Changes to a minibinder against a Cellvibrionales sulfurtransferase

The target is a sulfurtransferase from Cellvibrionales: MAARAVAKAYLDRLPAWDRQRAAQLAEQHAIELTDARFELLQAARAFYDRYGFSPSNRPLISTIAERLGLEKGRSIYLQSQFPDSPAKTVALLAGLPKPKNCL

The starting design is a 91-residue minibinder: MERRYTEEEEEERRQLEVIRQHEIEDLREMYQEVNRLGLPENRLLLKFLLMFRHALRNMSFDEYEEAFERPHEIFIRLKRITEEILRRHNQ

The predicted pose of the binder on its target:
């Protein structure tokens, strides 16, 4: 299956990342890396690859909706998976830069 | 830690505008791909893609942001319909 490649290469400029690396990052922050949480990290990385910056909260929810479905693309679902600073936490575990202007 | 709610809100608003502009361009591309198939059963979809793209382009950013979930949900649904049509005919 040939992908519709829009080779922006934004992710290529970041350190290598995979499920094992995400698990290491999650463990360092006392977070269990479930399949549900991992797919949210993947959605955030897809956003970064497309736009070249890490998603803030509403854009993160938006890309979750687009990639994983409208039922998961809801604020309450994101908070159920990452209760504390979800956009910041997701970026951290996904090996992405901290969202701009998010402290 | 300094609190800069207006700066964080401004960054998020900037990201939403980027998303809107990509949606507008994606709708143009979806129209082109579906139109290229030349199938009369897609005429209603083609009309709706043009109408929705026009609506999305003509609303102010403040209108887009206020109702963000509604236009974005419509976009996602149109994208899924388009992708299924193309998947069926691009084999």
């Amino acid at each position: 299956m040939a992908a519709r490649a829009v080779a922006k290469a934004y992710l290529d400029r970041l350190p290598a990342w995979d499920r094992q690396r995400a698990a290491q990052l999650a463990e360092q922050h006392a977070i269990e890396l479930t399949d549900a949480r991992f797919e949210l990290l993947q959605a955030a990385r897809a956003f970064y690859d497309r736009y070249g910056f890490s998603p803030s909260n509403r854009p993160l929810i938006s890309t979750i909706a687009e990639r994983l479905g409208l039922e998961k693309g809801r604020s309450i679902y994101l908070q159920s998976q990452f209760p504390d600073s979800p956009a910041k936490t997701v970026a951290l575990l996904a090996g992405l830069p901290k969202p701009k202007n998010c402290l | 830690m300094e609190r800069r709610y207006t700066e964080e809100e401004e960054e998020e608003r900037r990201q939403l505008e980027v998303i809107r502009q990509h949606e507008i361009e994606d709708l143009r591309e979806m129209y082109q791909e579906v139109n290229r198939l030349g199938l009369p059963e897609n005429r209603l979809l083609l009309k709706f893609l043009l109408m929705f793209r026009h609506a999305l382009r003509n609303m102010s950013f403040d209108e887009y942001e206020e109702a963000f979930e509604r236009p974005h949900e419509i976009f996602i649904r149109l994208k899924r319909i388009t992708e299924e049509i193309l998947r069926r005919h691009n084999q």

All structures here are computed models, and every effect on binding is predicted from them rather than measured.

1. The variant with binder changes E12→R, Q15→R and H72→R is predicted to lose much of the affinity of the starting design, our first baseline. In helix 1, E12 and Q15 hydrogen-bond to the target backbone, E12 at R58 and Q15 at S54 and S56. The arginines give up these bonds and reach target C102, while the binder shifts and its E7 and L16 lose their contacts. In helix 3, R72 finds a salt bridge to target E66, but that evidently does not compensate.

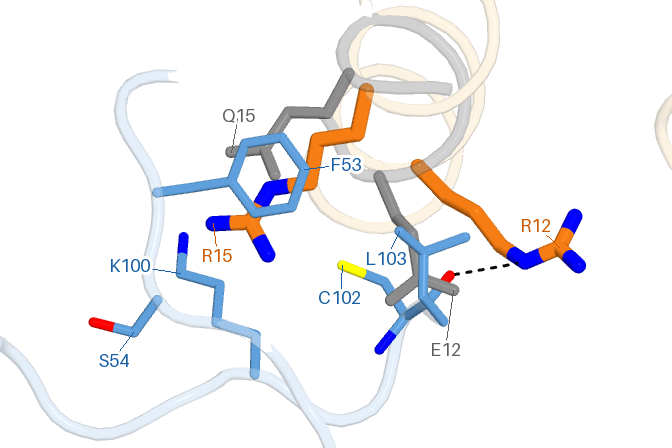
Q15→R and E12→R near target F53, K100 and C102, with the old binder laid onto the new pose, old side chains in gray, new ones in orange and target residues in blue. In every panel, a dashed line is a polar contact in that particular model; only those that persist from model to model count as bonds in the text.

2. As a result of L16→Y, H22→M and I76→V, predicted affinity decreases sharply. Binder Y16 adds a hydrogen bond to target R58, M22 extends from target Y51 to R4 and R50, and V76 touches target L70 as well as A65 and E66. The interface looks richer, if anything, so the contacts do not explain the loss, and no single change can be blamed.

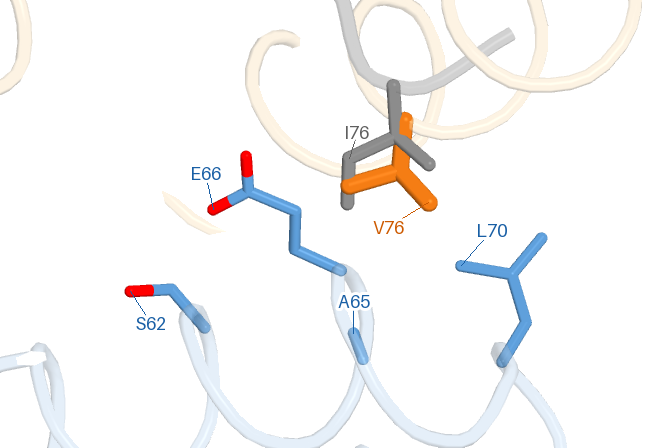
I76→V beside target S62, A65, E66 and L70.

3. Applied alone, E12→R is predicted to be highly detrimental to binding. The baseline glutamate lies against target S56, R58 and P59 and hydrogen-bonds to the R58 backbone. With arginine there, the binder cannot be placed reliably. The likely trouble is that a longer, positive side chain now sits beside a target arginine and cannot accept a hydrogen bond as the carboxylate can.

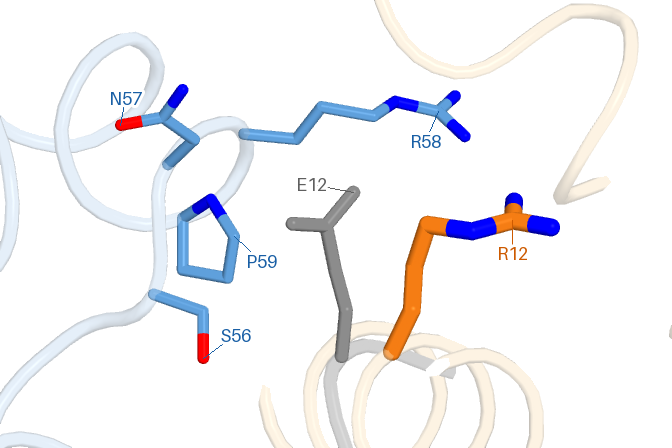
E12→R with target S56, N57, R58 and P59, the variant laid onto the baseline pose.

4. The variant combining E12→R, Q15→R and K47→Q is expected to lose a great deal of affinity. It has no dependable bound arrangement, so there are no new contacts to read. Binder K47, in helix 2, has no consistent contact with the target in the baseline. Suspicion therefore falls on helix 1, where E12→R has already been enough to cause a large loss.

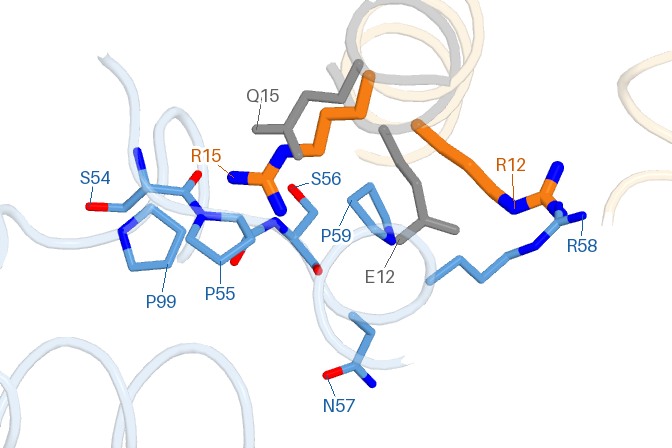
Q15→R and E12→R along target S54 to P59, the variant laid onto the baseline pose.

5. With L16→F, predicted affinity holds. The ring keeps the leucine's contacts with target R58 and P59 and also reaches S62. Meanwhile binder F68 loses touch with that same serine, and binder E65 loses its backbone hydrogen bond to target R58. There seems to be room for phenylalanine, with gains and losses roughly cancelling, and the baseline keeps its leucine.

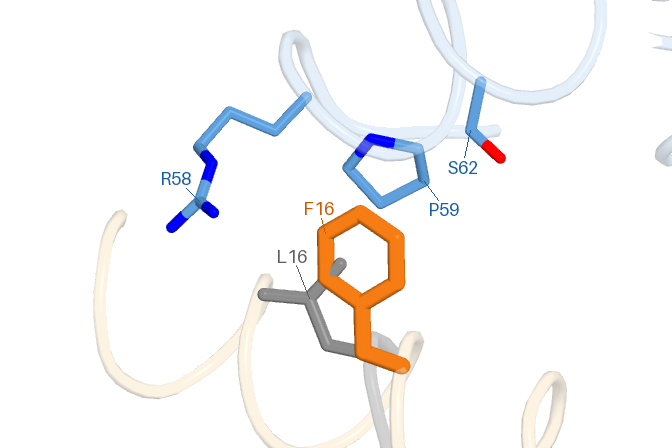
L16→F next to target R58, P59 and S62.

6. In this binder, E73→T is predicted to be neutral for binding. The helix 3 glutamate rests against target L70, whereas the shorter threonine finds no lasting partner. Elsewhere, a salt bridge appears between binder E69 and target R58. Either the leucine contact is worth little or the new bridge offsets its loss. The change is not carried forward.

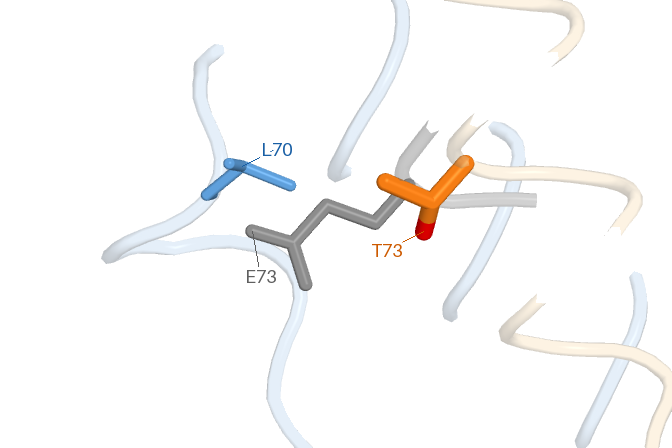
E73→T and target L70.

7. The K79→R variant is expected to keep about the affinity of the baseline. Like the lysine, binder R79 forms a salt bridge with target E66 while sitting close to the positive charge of target R50. Both the attraction and the repulsion survive, which probably explains why the swap matters so little. K79 stays.

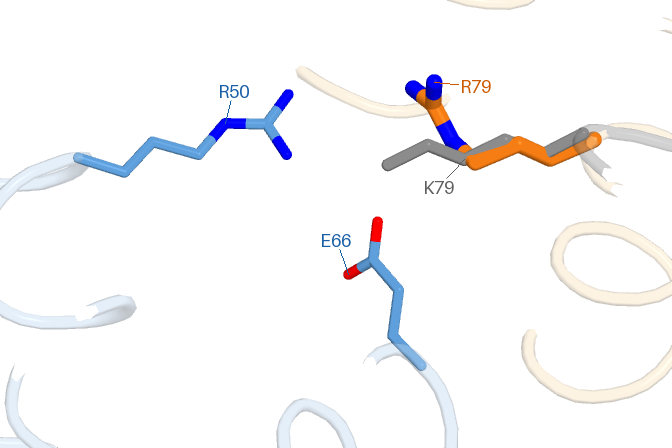
K79→R with target R50 and E66.

8. As a result of Q15→E, V18→R and H72→V, computed affinity falls steeply. No trustworthy pose emerges, so we can only reason from the old contacts. Glutamate lacks the amide donor that Q15 offers the target's S54–S56 stretch, arginine brings a charge where V18 meets target Y51 and F53, and a valine side chain cannot replace the hydrogen bond from H72 to the target S62 backbone. Any of these could contribute.

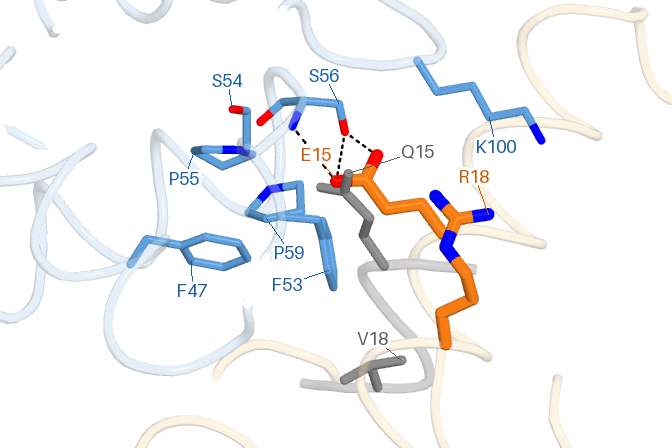
Q15→E and V18→R among target F47, F53, S54, P55 and S56.

9. Together, Q15→R and R80→E are predicted to be strongly detrimental to binding. Again the binder's position becomes uncertain. In the baseline, R80 only grazes target A65, E66 and G69, while Q15 is fitted closely against target F53, P55, S56 and P59. An arginine too large for that niche is the more plausible cause, although a new negative charge near target E66 could also hurt.

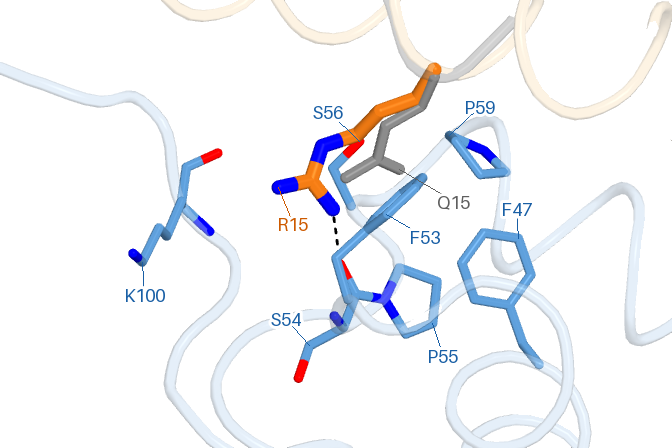
Q15→R among target F53, S54, P55, S56 and P59.

10. The variant with H22→F and E65→Y is predicted to gain affinity. Where the histidine touches only target Y51, F22 lies against R50 as well, and a nonpolar ring plausibly suits the tyrosine ring and the arginine's aliphatic stem. Binder Y65 keeps the backbone hydrogen bond to target R58 but gives up the salt bridge, which binder E69 takes over; binder L16 also loses contact with that arginine. The effects of the two changes cannot be separated, and both enter the new baseline.

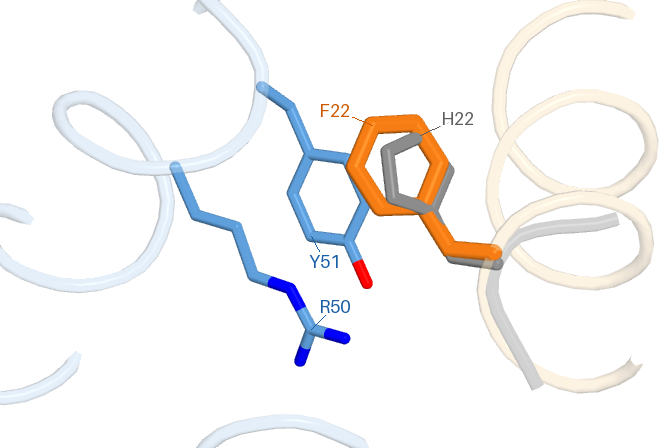
H22→F beside target R50 and Y51.

11. As a result of R80→W, predicted affinity increases. The arginine merely brushes target A65 and G69, but the tryptophan spreads over target E66, G69 and L70 and hydrogen-bonds to the E66 backbone. An indole offers a broad face and an NH donor, which seems well matched to this spot where a target helix runs into a loop. Binder E8 loses its hold on target N101, but the balance is favorable, and W80 joins the baseline.

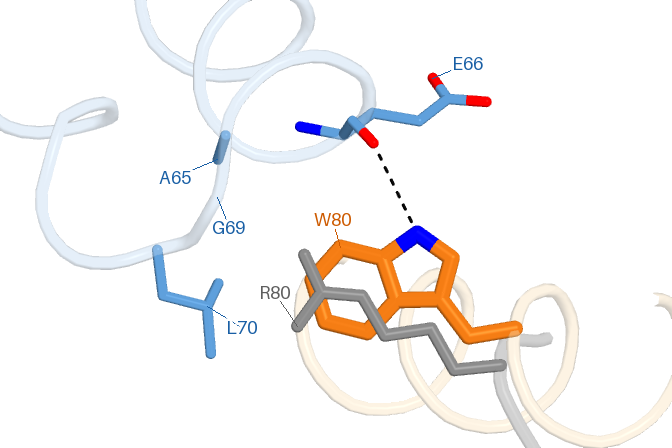
R80→W with target A65, E66, G69 and L70.

12. Applied to this baseline, E8→D, F22→V and E73→Y are predicted to be very detrimental. Binder F22 here spans target R4, R50 and Y51, and valine reaches only Y51. Position 8 is marginal with either acid. Y73 still meets target L70, but binder W80 no longer does. The smaller side chain at 22 and the disturbed tryptophan are both reasonable explanations, and this variant cannot distinguish them.

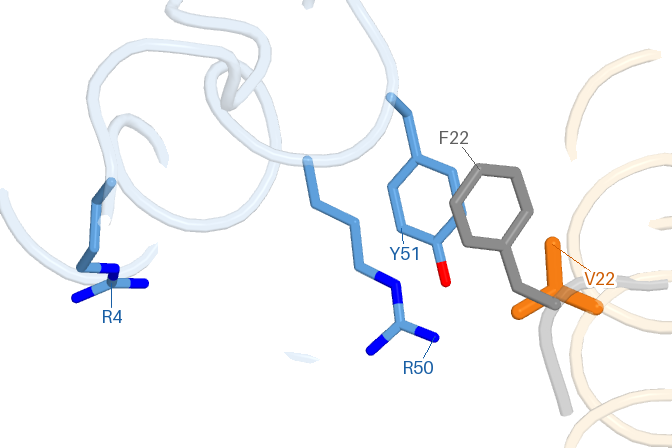
F22→V near target R4, R50 and Y51.

13. The variant carrying K47→R and F68→Y is expected to roughly match the baseline in affinity. Binder position 47 remains without a regular partner on the target. Y68 preserves the ring's contacts with target R58 and S62 and adds a hydrogen bond to the serine, which may do little more than repay the cost of taking a hydroxyl out of water. Neither change is adopted here.

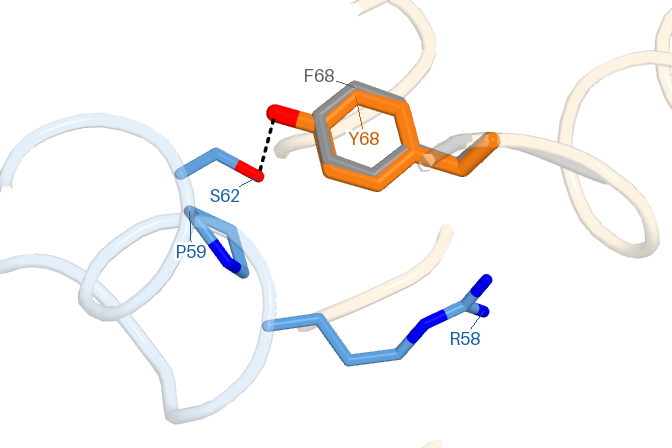
F68→Y beside target R58, P59 and S62.

14. With E7→N, Q15→R and I19→M, modelled affinity drops a long way, and no clear binding mode remains. In the baseline, E7 touches target N101, and I19 fills a hydrophobic patch formed by target F47, Y51 and P59. Methionine may fit that patch less well. Every variant containing Q15→R has also fared badly, which makes it the leading suspect, though it has always come with other changes.

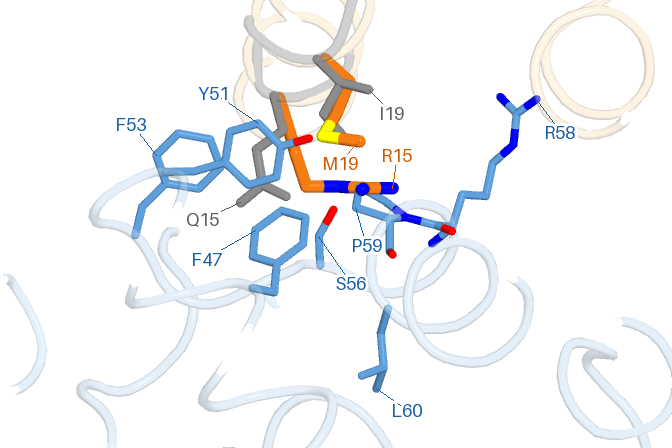
Q15→R and I19→M near target F47, Y51, F53 and P59, the variant laid onto the baseline pose.

15. On its own, L16→Y is predicted to be severely detrimental to binding. The leucine sits against target P59, and the tyrosine variant has no reliable placement. This suggests that Y16 contributes to the loss in variant 2 as well, despite its hydrogen bond there. Since phenylalanine is tolerated in variant 5, the hydroxyl's extra length or polarity may be the problem, although that comparison crosses different baselines.

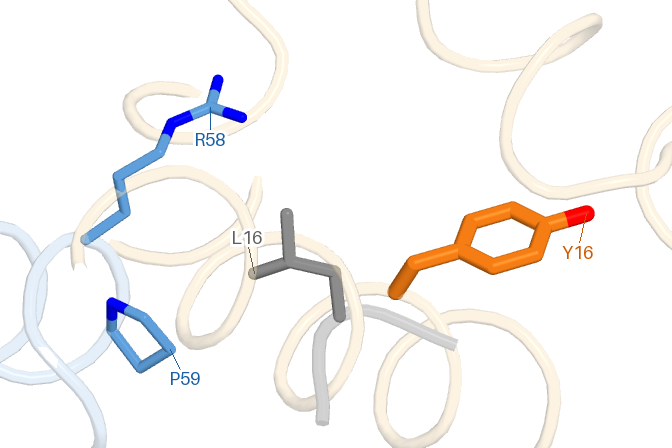
L16→Y with target R58 and P59, the variant laid onto the baseline pose.

16. The variant with F68→Y, E69→D and H72→S is predicted to gain affinity. Binder Y68 and S72 both hydrogen-bond to target S62, which their predecessors in the baseline simply lean against. The shorter D69 drops its salt bridge to target R58 and binder E12 forms one instead, while binder Q15 loses contact with target P59. Because F68→Y brings no gain in variant 13, the benefit probably depends on one or both of its companions, perhaps acting with it. All three changes are kept.

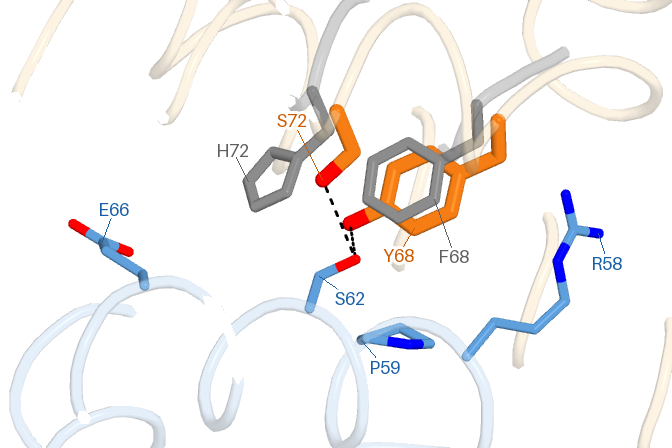
F68→Y and H72→S with target R58, P59, S62 and E66.

Variant 16 is the best design overall. It carries H22→F, E65→Y, F68→Y, E69→D, H72→S and R80→W, has a confidently modelled interface, and is predicted to bind far better than the starting design.

Its sequence is: MERRYTEEEEEERRQLEVIRQFEIEDLREMYQEVNRLGLPENRLLLKFLLMFRHALRNMSFDEYYEAYDRPSEIFIRLKWITEEILRRHNQ

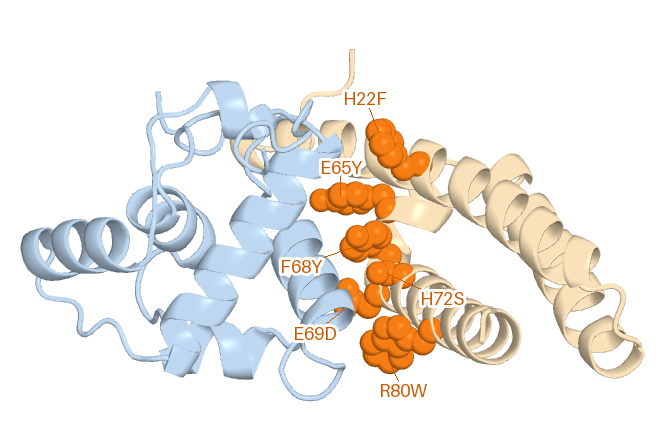
The whole final complex, with the target in pale blue, the binder in pale orange and the side chains that differ from the start as orange spheres.

Against this target, the predictions favor a binder whose helix 1 fits closely along target F53 to P59. That means keeping glutamate at binder position 12 to engage target R58, and probably glutamine at 15 to hydrogen-bond with the backbone of target S54 and S56. Next to them, the binder's compact nonpolar L16, V18 and I19 cover target F47, Y51, F53 and P59. Further along, the better designs put phenylalanine at 22 against target R50 and Y51, although its contribution is never isolated.

On helix 3, the clearest predicted gain comes from tryptophan at 80, lying over target E66 and L70. The favored combination also has hydroxyl groups at binder positions 68 and 72 facing target S62, along with Y65 and D69. Binder positions 73 and 79 tolerate threonine and arginine, respectively, without benefit.

The predictions argue directly against arginine at binder position 12 and tyrosine at 16 and, from combined changes only, against replacing Q15 or shrinking F22. They do not reliably reward an extra hydrogen bond or salt bridge. What they favor is leaving the polar anchors of helix 1 intact while improving the fit around them.